The target is 2-amino-4-hydroxy-6-hydroxymethyldihydropteridine diphosphokinase from Chloroflexota.

Target sequence: MNLVALSFGSNIDKERNLPEAVRLLHEMTELVEIIAVAPVYETAPTGLLNQPNFFNTAVLIHTPLSATEVKETIINRIETQLKRVRQADKNAPRTIDIDIVLFNDDVFNYELSDGSTRHVPDKDILRFPHVAVPLADLLPDMLHPETGERLSAITTRLLAEIIPGTIWSRPDIQLPGSDMK

Starting minibinder: MRRRSVRRLTREAFSRAIERIRRRYPLRNAEQRRKRFRYVSAFARLAQDSSRPDREELRRRARELLPGVPEEELEEFVRNLLRFFERRRRLRR

Modelled complex:
């Protein structure tokens, strides 16, 4: 059984799509046990101007699946289903992004079906508050598997480096299974 | 009986079924890797979506998810899936 941290982001119809993605994950009881769901954060987008803000959260799960299997079965299913619900526009962009950010305390690369590779831990833990902050809410004392830093220390450093007001909590957005409060 | 224990034991049965696929299709080369991914994905889909399937229904759905696979592999896959559903049924009693 593997302990997996997933990062969620949505900037299209996000008040519907983020809770729905978490709900779909809750329904996969044969494949996963949801351990914890982080609070929702609203964040300014990285890298592109004129995009809507994102909602971001993190979810901690247990699953017997490998990282490639989680991506190819769980993540792809949720992302496809939410895209299909909005299929009135066949060229609609993705409505939800889900990424594996931690897998146990392991460091490795995994291969996707298209031949591309991904790294675990996700490098964005060290780079962006929208990944690190919700993750640290779930695992504040966990050591980053590559750097040895506590996840809470990573968030403190990243938040000191940003313009104030680019990330804030949204406690009014309720997610299924958010018993952290 | 505690429902939390039933869910845990069911996930353990699923894990054993996935391990049977991993042993059958080890990561020796690109062909075996592609087969493992196809079979694990199909297994996870059918285990999640099927509540009380019979053998013929499972075979039909497996054929749809695994077009062009050898008949011997399809039957082995269906047997593995039936073994999982039988265990799940007993645990839910």
């Amino acid at each position: 059984m593997n302990l997996v941290a997933l990062s969620f982001g949505s900037n299209i119809d996000k008040e519907r799509n983020l809770p729905e993605a978490v709900r779909l994950l809750h329904e996969m009881t044969e494949l996963v046990e949801i351990i914890a769901v982080a609070p929702v954060y609203e964040t300014a987008p990285t890298g592109l101007l004129n995009q809507p803000n994102f909602f971001n959260t993190a979810v901690l799960i247990h699953t017997p699946l490998s990282a490639t299997e989680v991506k190819e079965t769980i993540i792809n299913r949720i992302e496809t289903q939410l895209k299909r619900v909005r299929q009135a526009d066949k060229n609609a962009p993705r409505t939800i992004d889900i990424d594996i950010v931690l897998f146990n305390d392991d460091v490795f690369n995994y291969e996707l079906s298209d031949g591309s590779t991904r790294h675990v831990p996700d490098k964005d833990i060290l780079r962006f508050p929208h990944v690190a902050v919700p993750l640290a809410d779930l695992l504040p004392d966990m050591l980053h598997p590559e750097t040895g830093e506590r996840l809470s220390a990573i968030t403190t450093r990243l938040l000191a480096e940003i313009i104030p007001g680019t990330i804030w909590s949204r406690p009014d957005i309720q997610l299924p299974g958010s018993d952290m409060k | 009986m505690r429902r939390r224990s039933v869910r845990r034991l069911t996930r353990e049965a699923f894990s054993r079924a996935i391990e049977r696929i991993r042993r059958r299709y080890p990561l020796r080369n690109a062909e075996q890797r592609r087969k493992r991914f196809r079979y694990v994905s199909a297994f996870a889909r059918l285990a999640q979506d099927s509540s009380r399937p019979d053998r013929e229904e499972l075979r039909r759905r497996a054929r749809e998810l695994l077009p062009g696979v050898p008949e011997e592999e399809l039957e082995e896959f269906v047997r593995n899936l039936l073994r999982f559903f039988e265990r799940r049924r007993r645990l839910r009693r």

Every structure and binding outcome here comes from computation, not from experiment.

## Design 1: position 52

Q: The starting binder has no reliably modelled position on the target, so its loop residue Arg52 has no known partner. Does arginine 52 to glutamate leave predicted binding intact?

A: No, it impairs predicted binding. The variant cannot be placed either, so no contacts explain the decline.

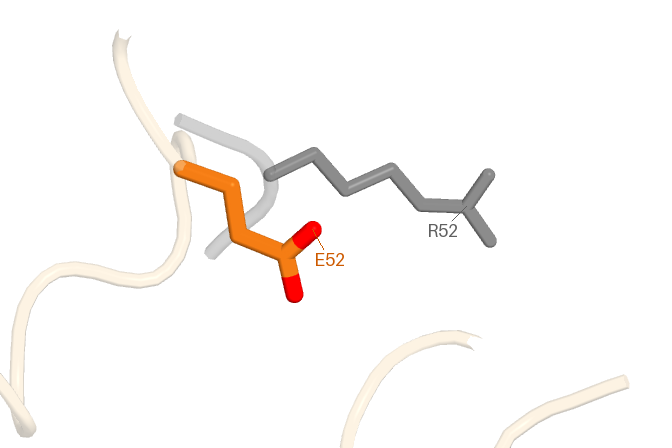
Arginine 52 to glutamate, with the old side chain gray and the new one orange; target residues, blue in other close-ups, are too distant to appear. Dashes in these pictures mark polar contacts in a single prediction; the text goes by what most predictions agree on, which may be fewer bonds.

## Design 2: positions 18 and 74

Q: The binder's Ile18 (helix 1) and Leu74 (helix 4) also lack assignable contacts. With isoleucine 18 to valine and leucine 74 to valine, is it predicted to bind more tightly or more loosely?

A: More loosely. Both side chains shrink, but without a dependable complex the cause is unclear.

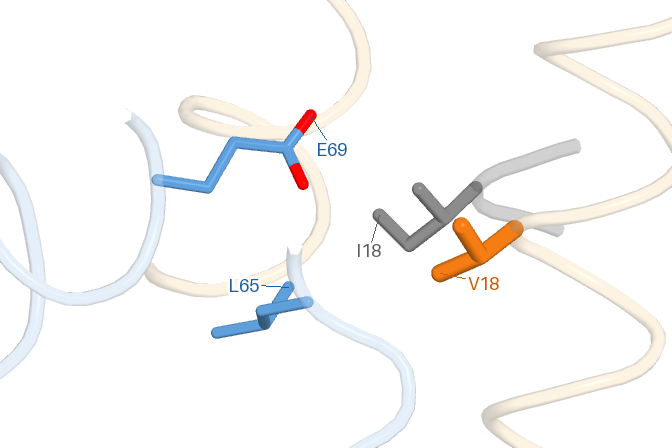
Isoleucine 18 to valine, with target Leu65 and Glu69.

## Design 3: position 86

Q: If we swap in glutamate 86 to arginine, at a helix 4 position with no established partner, does the modelled hold on the target change?

A: Yes, it weakens. The docking stays uncertain and offers no explanation. The starting binder remains the running best.

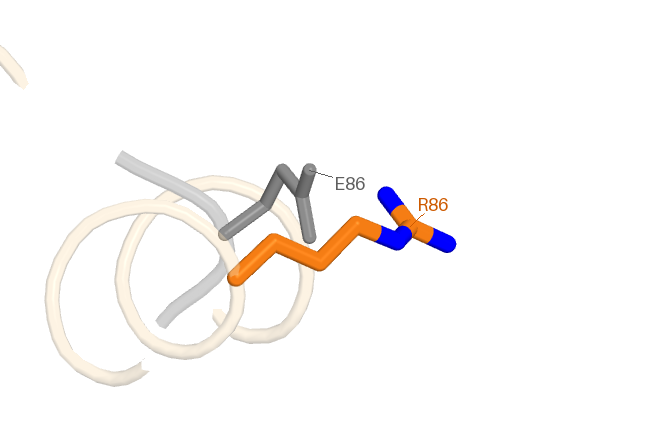
Glutamate 86 to arginine, with no target residue near enough to show.

## Design 4: positions 28 and 47

Q: Neither Arg28, in a binder loop, nor Ala47, in helix 2, has defined contacts. Are arginine 28 to aspartate and alanine 47 to valine tolerated without loss of affinity?

A: Yes, and predicted affinity even improves greatly. The binder now settles on the target, with Val47 against target Glu30 and Asp28 making no lasting contact. Valine's extra carbons may fit against the glutamate's nonpolar stem, though the two mutations are not tested apart. Both enter the running best.

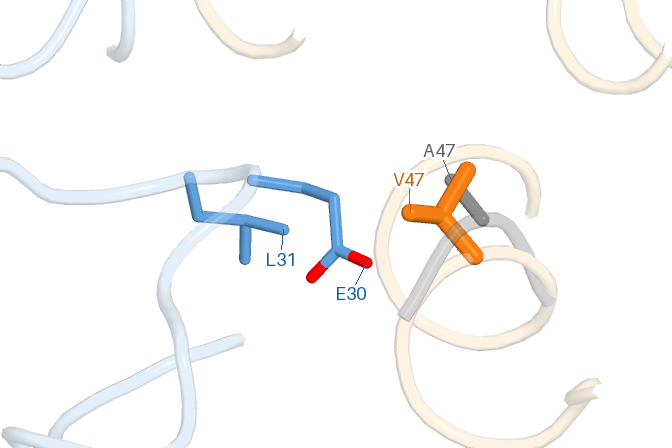
Alanine 47 to valine, with target Glu30 and Leu31.

## Design 5: positions 47 and 84

Q: Binder Val47 and Phe84 (helix 4) both rest against target Glu30. How does a variant with valine 47 to glutamate and phenylalanine 84 to valine bind compared with the running best?

A: It is predicted to bind far more weakly and no longer docks convincingly. Glu47 may repel target Glu30 while the smaller Val84 covers less of it. Neither mutation is kept.

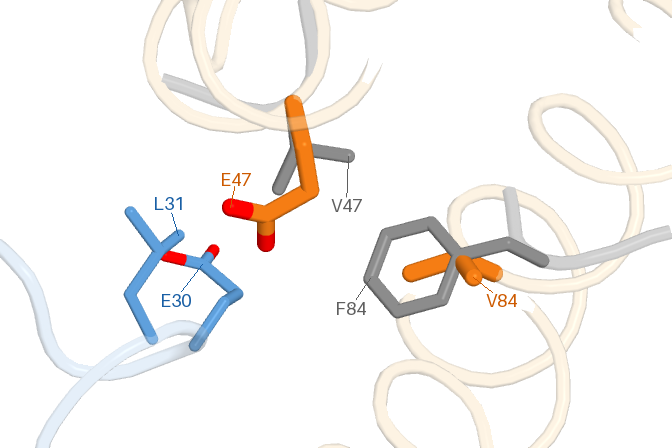
Valine 47 to glutamate and phenylalanine 84 to valine, overlaid on the earlier pose, with target Glu30 and Leu31.

## Design 6: positions 11 and 14

Q: In binder helix 1, Arg11 lies along target Thr29, Glu30, Val32 and Glu33, hydrogen-bonding to the Thr29 backbone and forming a salt bridge with Glu33. Phe14 covers target Glu30, Leu31, Pro64 and Leu65. Do arginine 11 to leucine and phenylalanine 14 to isoleucine leave binding intact?

A: No, they severely impair predicted binding, and no trustworthy complex remains. Leucine cannot replace arginine's polar bonds, and isoleucine lacks the broad ring; either loss could be responsible. Both mutations are dropped.

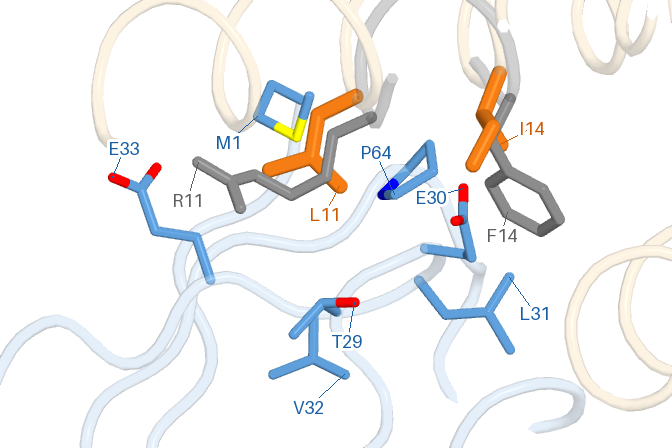
Arginine 11 to leucine and phenylalanine 14 to isoleucine, with target Thr29 through Glu33 and Pro64.

## Design 7: position 37

Q: Phe37, in binder helix 2, leans on target Thr68, Glu69 and Glu72. Does the phenylalanine 37 to glutamate variant bind more tightly or more loosely than the running best?

A: More tightly, by prediction, and it becomes the running best. Glu37 still meets target Thr68 and Glu69 and adds a hydrogen bond to Ser66, which may outweigh the cost of nearby negative charges. Binder Ser41 gains a hydrogen bond to target Glu72, and Ala44 reaches target Leu31. Some contacts fade, including binder Gln48's bond to the target Thr73 backbone.

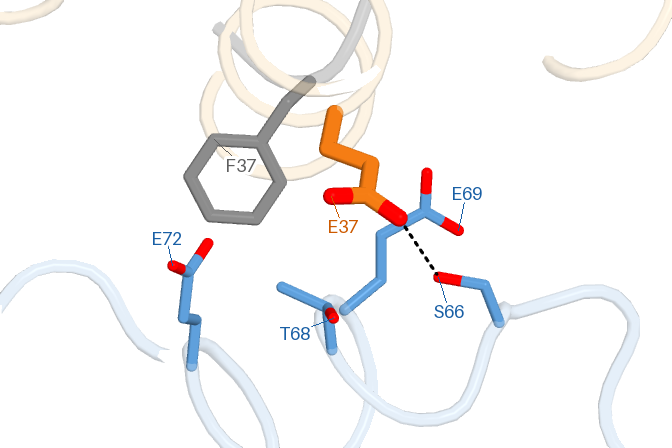
Phenylalanine 37 to glutamate, with target Ser66, Thr68, Glu69 and Glu72.

## Design 8: positions 37 and 47

Q: Binder Glu37 engages target Ser66, Thr68 and Glu69, while Val47 meets target Glu30. If we swap in glutamate 37 to tyrosine and valine 47 to lysine, does the binder hold on any differently?

A: Yes, its predicted hold is much weaker. It docks differently, with Tyr37 touching target Ala36 and hydrogen-bonding to the target Val37 backbone, and Lys47 forming a salt bridge with target Asp105. The larger side chains, alone or together, probably suit the earlier site poorly. Neither is kept.

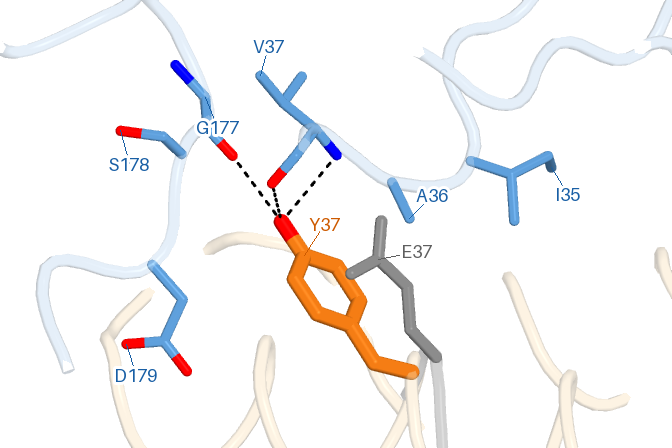
Glutamate 37 to tyrosine, with the old binder overlaid on the new pose near target Ile35, Ala36 and Val37.

## Design 9: position 84

Q: In the running best, Phe84 only grazes target Glu30. Is phenylalanine 84 to valine, on its own, tolerated without loss of affinity?

A: No, predicted affinity falls, so Phe84 stays. Val84 has no consistent partner, although binder Gln48 regains its bond to the target Thr73 backbone. Even a lightly touching ring seems useful, perhaps because it also supports the binder's helices.

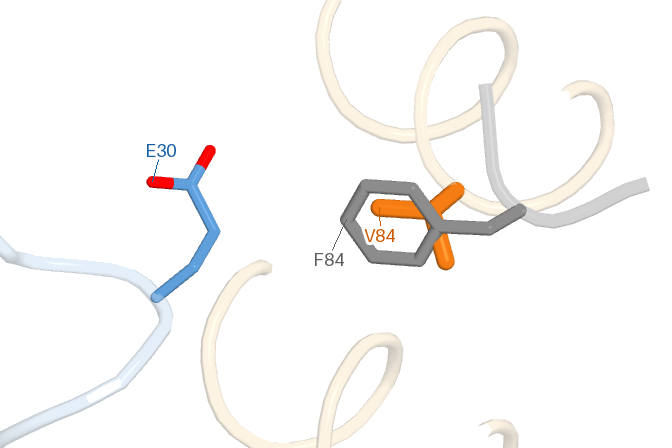
Phenylalanine 84 to valine, with target Glu30.

## Design 10: position 92

Q: Arg92, in binder helix 4, forms a salt bridge with target Glu30. How does the arginine 92 to tryptophan variant bind compared with the running best?

A: It is predicted to bind about equally well and is not adopted. Trp92 makes no persistent contact, suggesting that this salt bridge near the chain's end is dispensable.

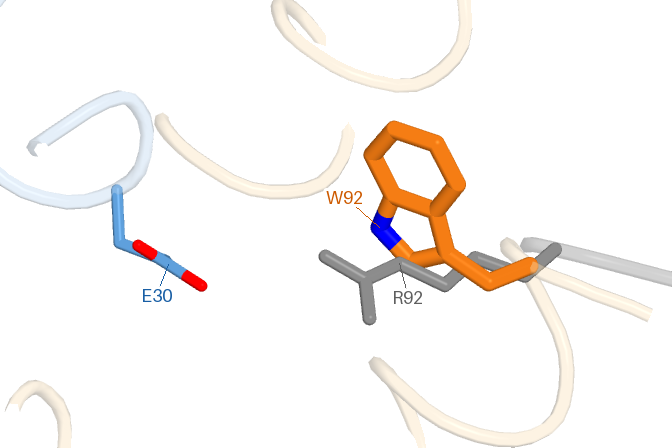
Arginine 92 to tryptophan, with target Glu30.

## Design 11: positions 39 and 48

Q: In binder helix 2, Tyr39 has no regular target contact, while Gln48 sits against target Leu31 and Arg77. Do tyrosine 39 to leucine and glutamine 48 to leucine leave binding intact?

A: Yes, and they improve predicted binding, so both join the running best. Leu48 keeps those neighbours and adds target Met28, while binder Phe84 settles back onto target Glu30. Leucine plausibly suits this nonpolar patch better than glutamine does. Leu39 stays off the interface but could contribute indirectly.

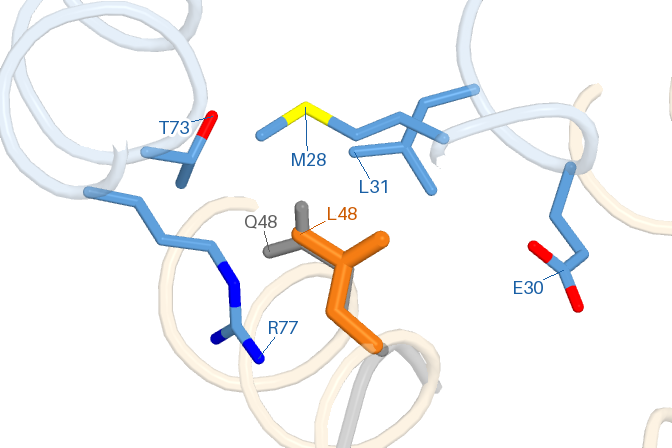
Glutamine 48 to leucine, with target Met28, Leu31 and Arg77.

## Design 12: positions 41 and 45

Q: In binder helix 2, Ser41 hydrogen-bonds to target Glu72, and Arg45 to that residue's backbone. With serine 41 to threonine and arginine 45 to isoleucine, is binding tighter or looser?

A: Neither; predicted binding is about the same, and the running best stands. Thr41 rests on target Thr73, and Ile45 brushes target Thr73 and Arg77. These contacts and a new hydrogen bond from binder Leu48's backbone to target Arg77 may offset losing the Glu72 bonds and binder Arg34's salt bridge with target Glu111.

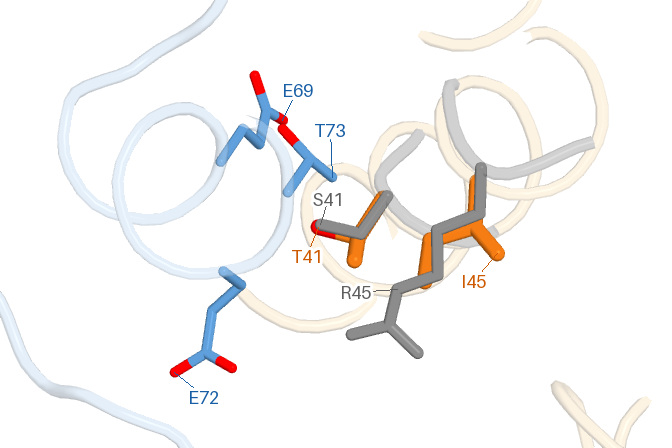
Serine 41 to threonine and arginine 45 to isoleucine, with target Glu69, Glu72 and Thr73.

## Design 13: positions 48 and 49

Q: Binder Leu48 nestles among target Met28, Leu31 and Arg77, and its helix neighbour Asp49 forms a salt bridge with that arginine. If we swap in leucine 48 to phenylalanine and aspartate 49 to leucine, does the hold change?

A: Yes, the modelled hold weakens sharply, and both mutations are discarded. Phe48 keeps the same neighbours, but Leu49 loses touch with the target. Salt bridges from binder Arg11 to target Glu33 and binder Arg34 to target Glu111 also vanish. Lost charge pairing is a likely cause, though the ring's bulk may matter too.

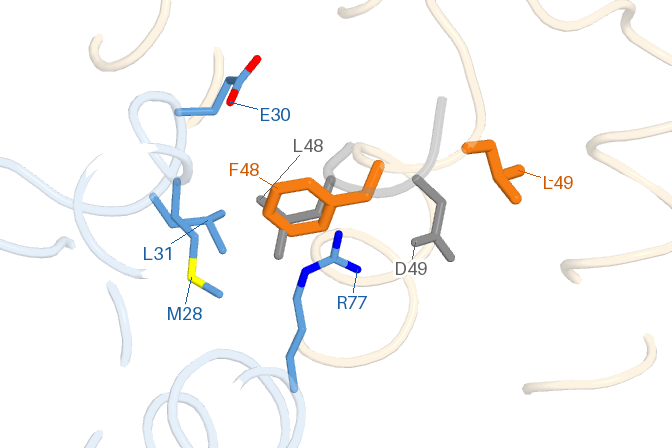
Leucine 48 to phenylalanine and aspartate 49 to leucine, with target Met28, Glu30, Leu31 and Arg77.

## Design 14: positions 41 and 84

Q: Binder Ser41 hydrogen-bonds to target Glu72, and Phe84 lies against target Glu30. Are serine 41 to threonine and phenylalanine 84 to asparagine tolerated without loss of affinity?

A: No, predicted affinity drops steeply, and neither is kept. Thr41 again meets target Thr73, and Asn84 touches and hydrogen-bonds to target Glu30. Despite new hydrogen bonds elsewhere, binder Thr10 leaves target Glu30, Phe14 leaves target Leu31, and Arg11 loses its salt bridge. Since Thr41 is tolerated in design 12 and Val84 hurts in design 9, losing the ring is the likelier cause, though it is not isolated here.

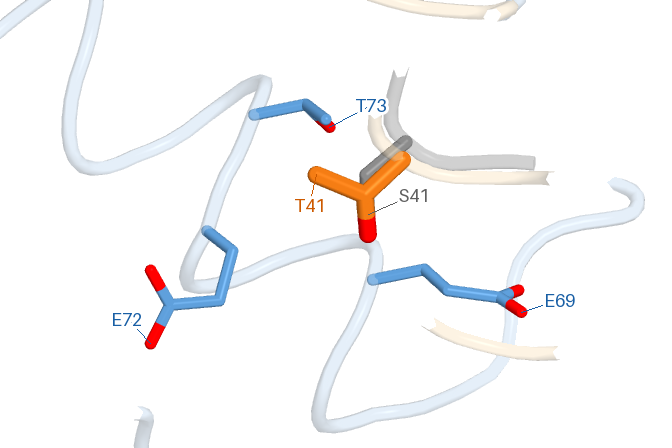
Serine 41 to threonine, with target Glu69, Glu72 and Thr73.

## Design 15: position 44

Q: Ala44, in binder helix 2, tucks against target Leu31 and Thr73. How does the alanine 44 to glycine variant bind compared with the running best?

A: It is expected to bind much as the running best does, and Ala44 stays. Gly44 only skims those residues, while binder Leu48's backbone gains a hydrogen bond to target Arg77. The methyl group may add little, or the new bond may compensate.

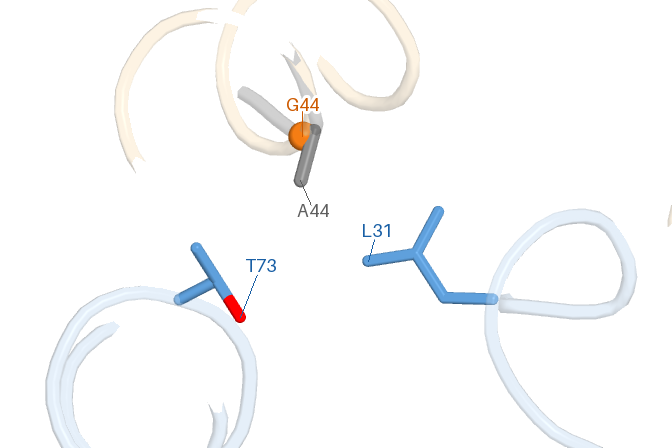
Alanine 44 to glycine, with target Leu31 and Thr73.

## What the predictions favor

The overall best is design 11, predicted to bind far better than the start, with a confidently modelled interface. It carries arginine 28 to aspartate, phenylalanine 37 to glutamate, tyrosine 39 to leucine, alanine 47 to valine and glutamine 48 to leucine.

Final sequence: MRRRSVRRLTREAFSRAIERIRRRYPLDNAEQRRKRERLVSAFARLVLDSSRPDREELRRRARELLPGVPEEELEEFVRNLLRFFERRRRLRR

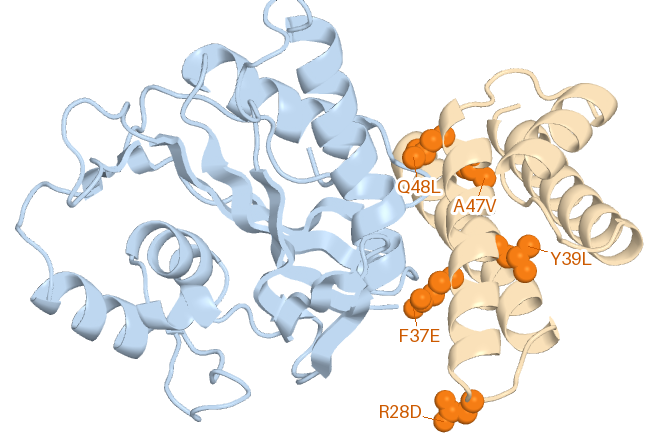
The whole final complex, with the target pale blue, the binder pale orange and side chains that differ from the start as orange spheres.

The predictions favor nonpolar packing around target Met28, Glu30 and Leu31, supplied by binder Val47, Leu48 and aromatic rings at 14 and 84, with Phe14 extending to target Pro64 and Leu65. Around this patch they favor glutamate over phenylalanine at binder position 37, arginine at 11 facing target Glu33, and aspartate at 49 facing target Arg77. Of these preferences, only those at 37 and 84 rest on single mutations; the others are inferred from pairs.

Binder positions 44 and 92 appear more forgiving, as do 41 and 45 when changed together. The predictions argue against removing the Phe84 ring, and against combinations that put a charge at 47, strip away Arg11 and Phe14, or enlarge Leu48 while removing the charge at 49.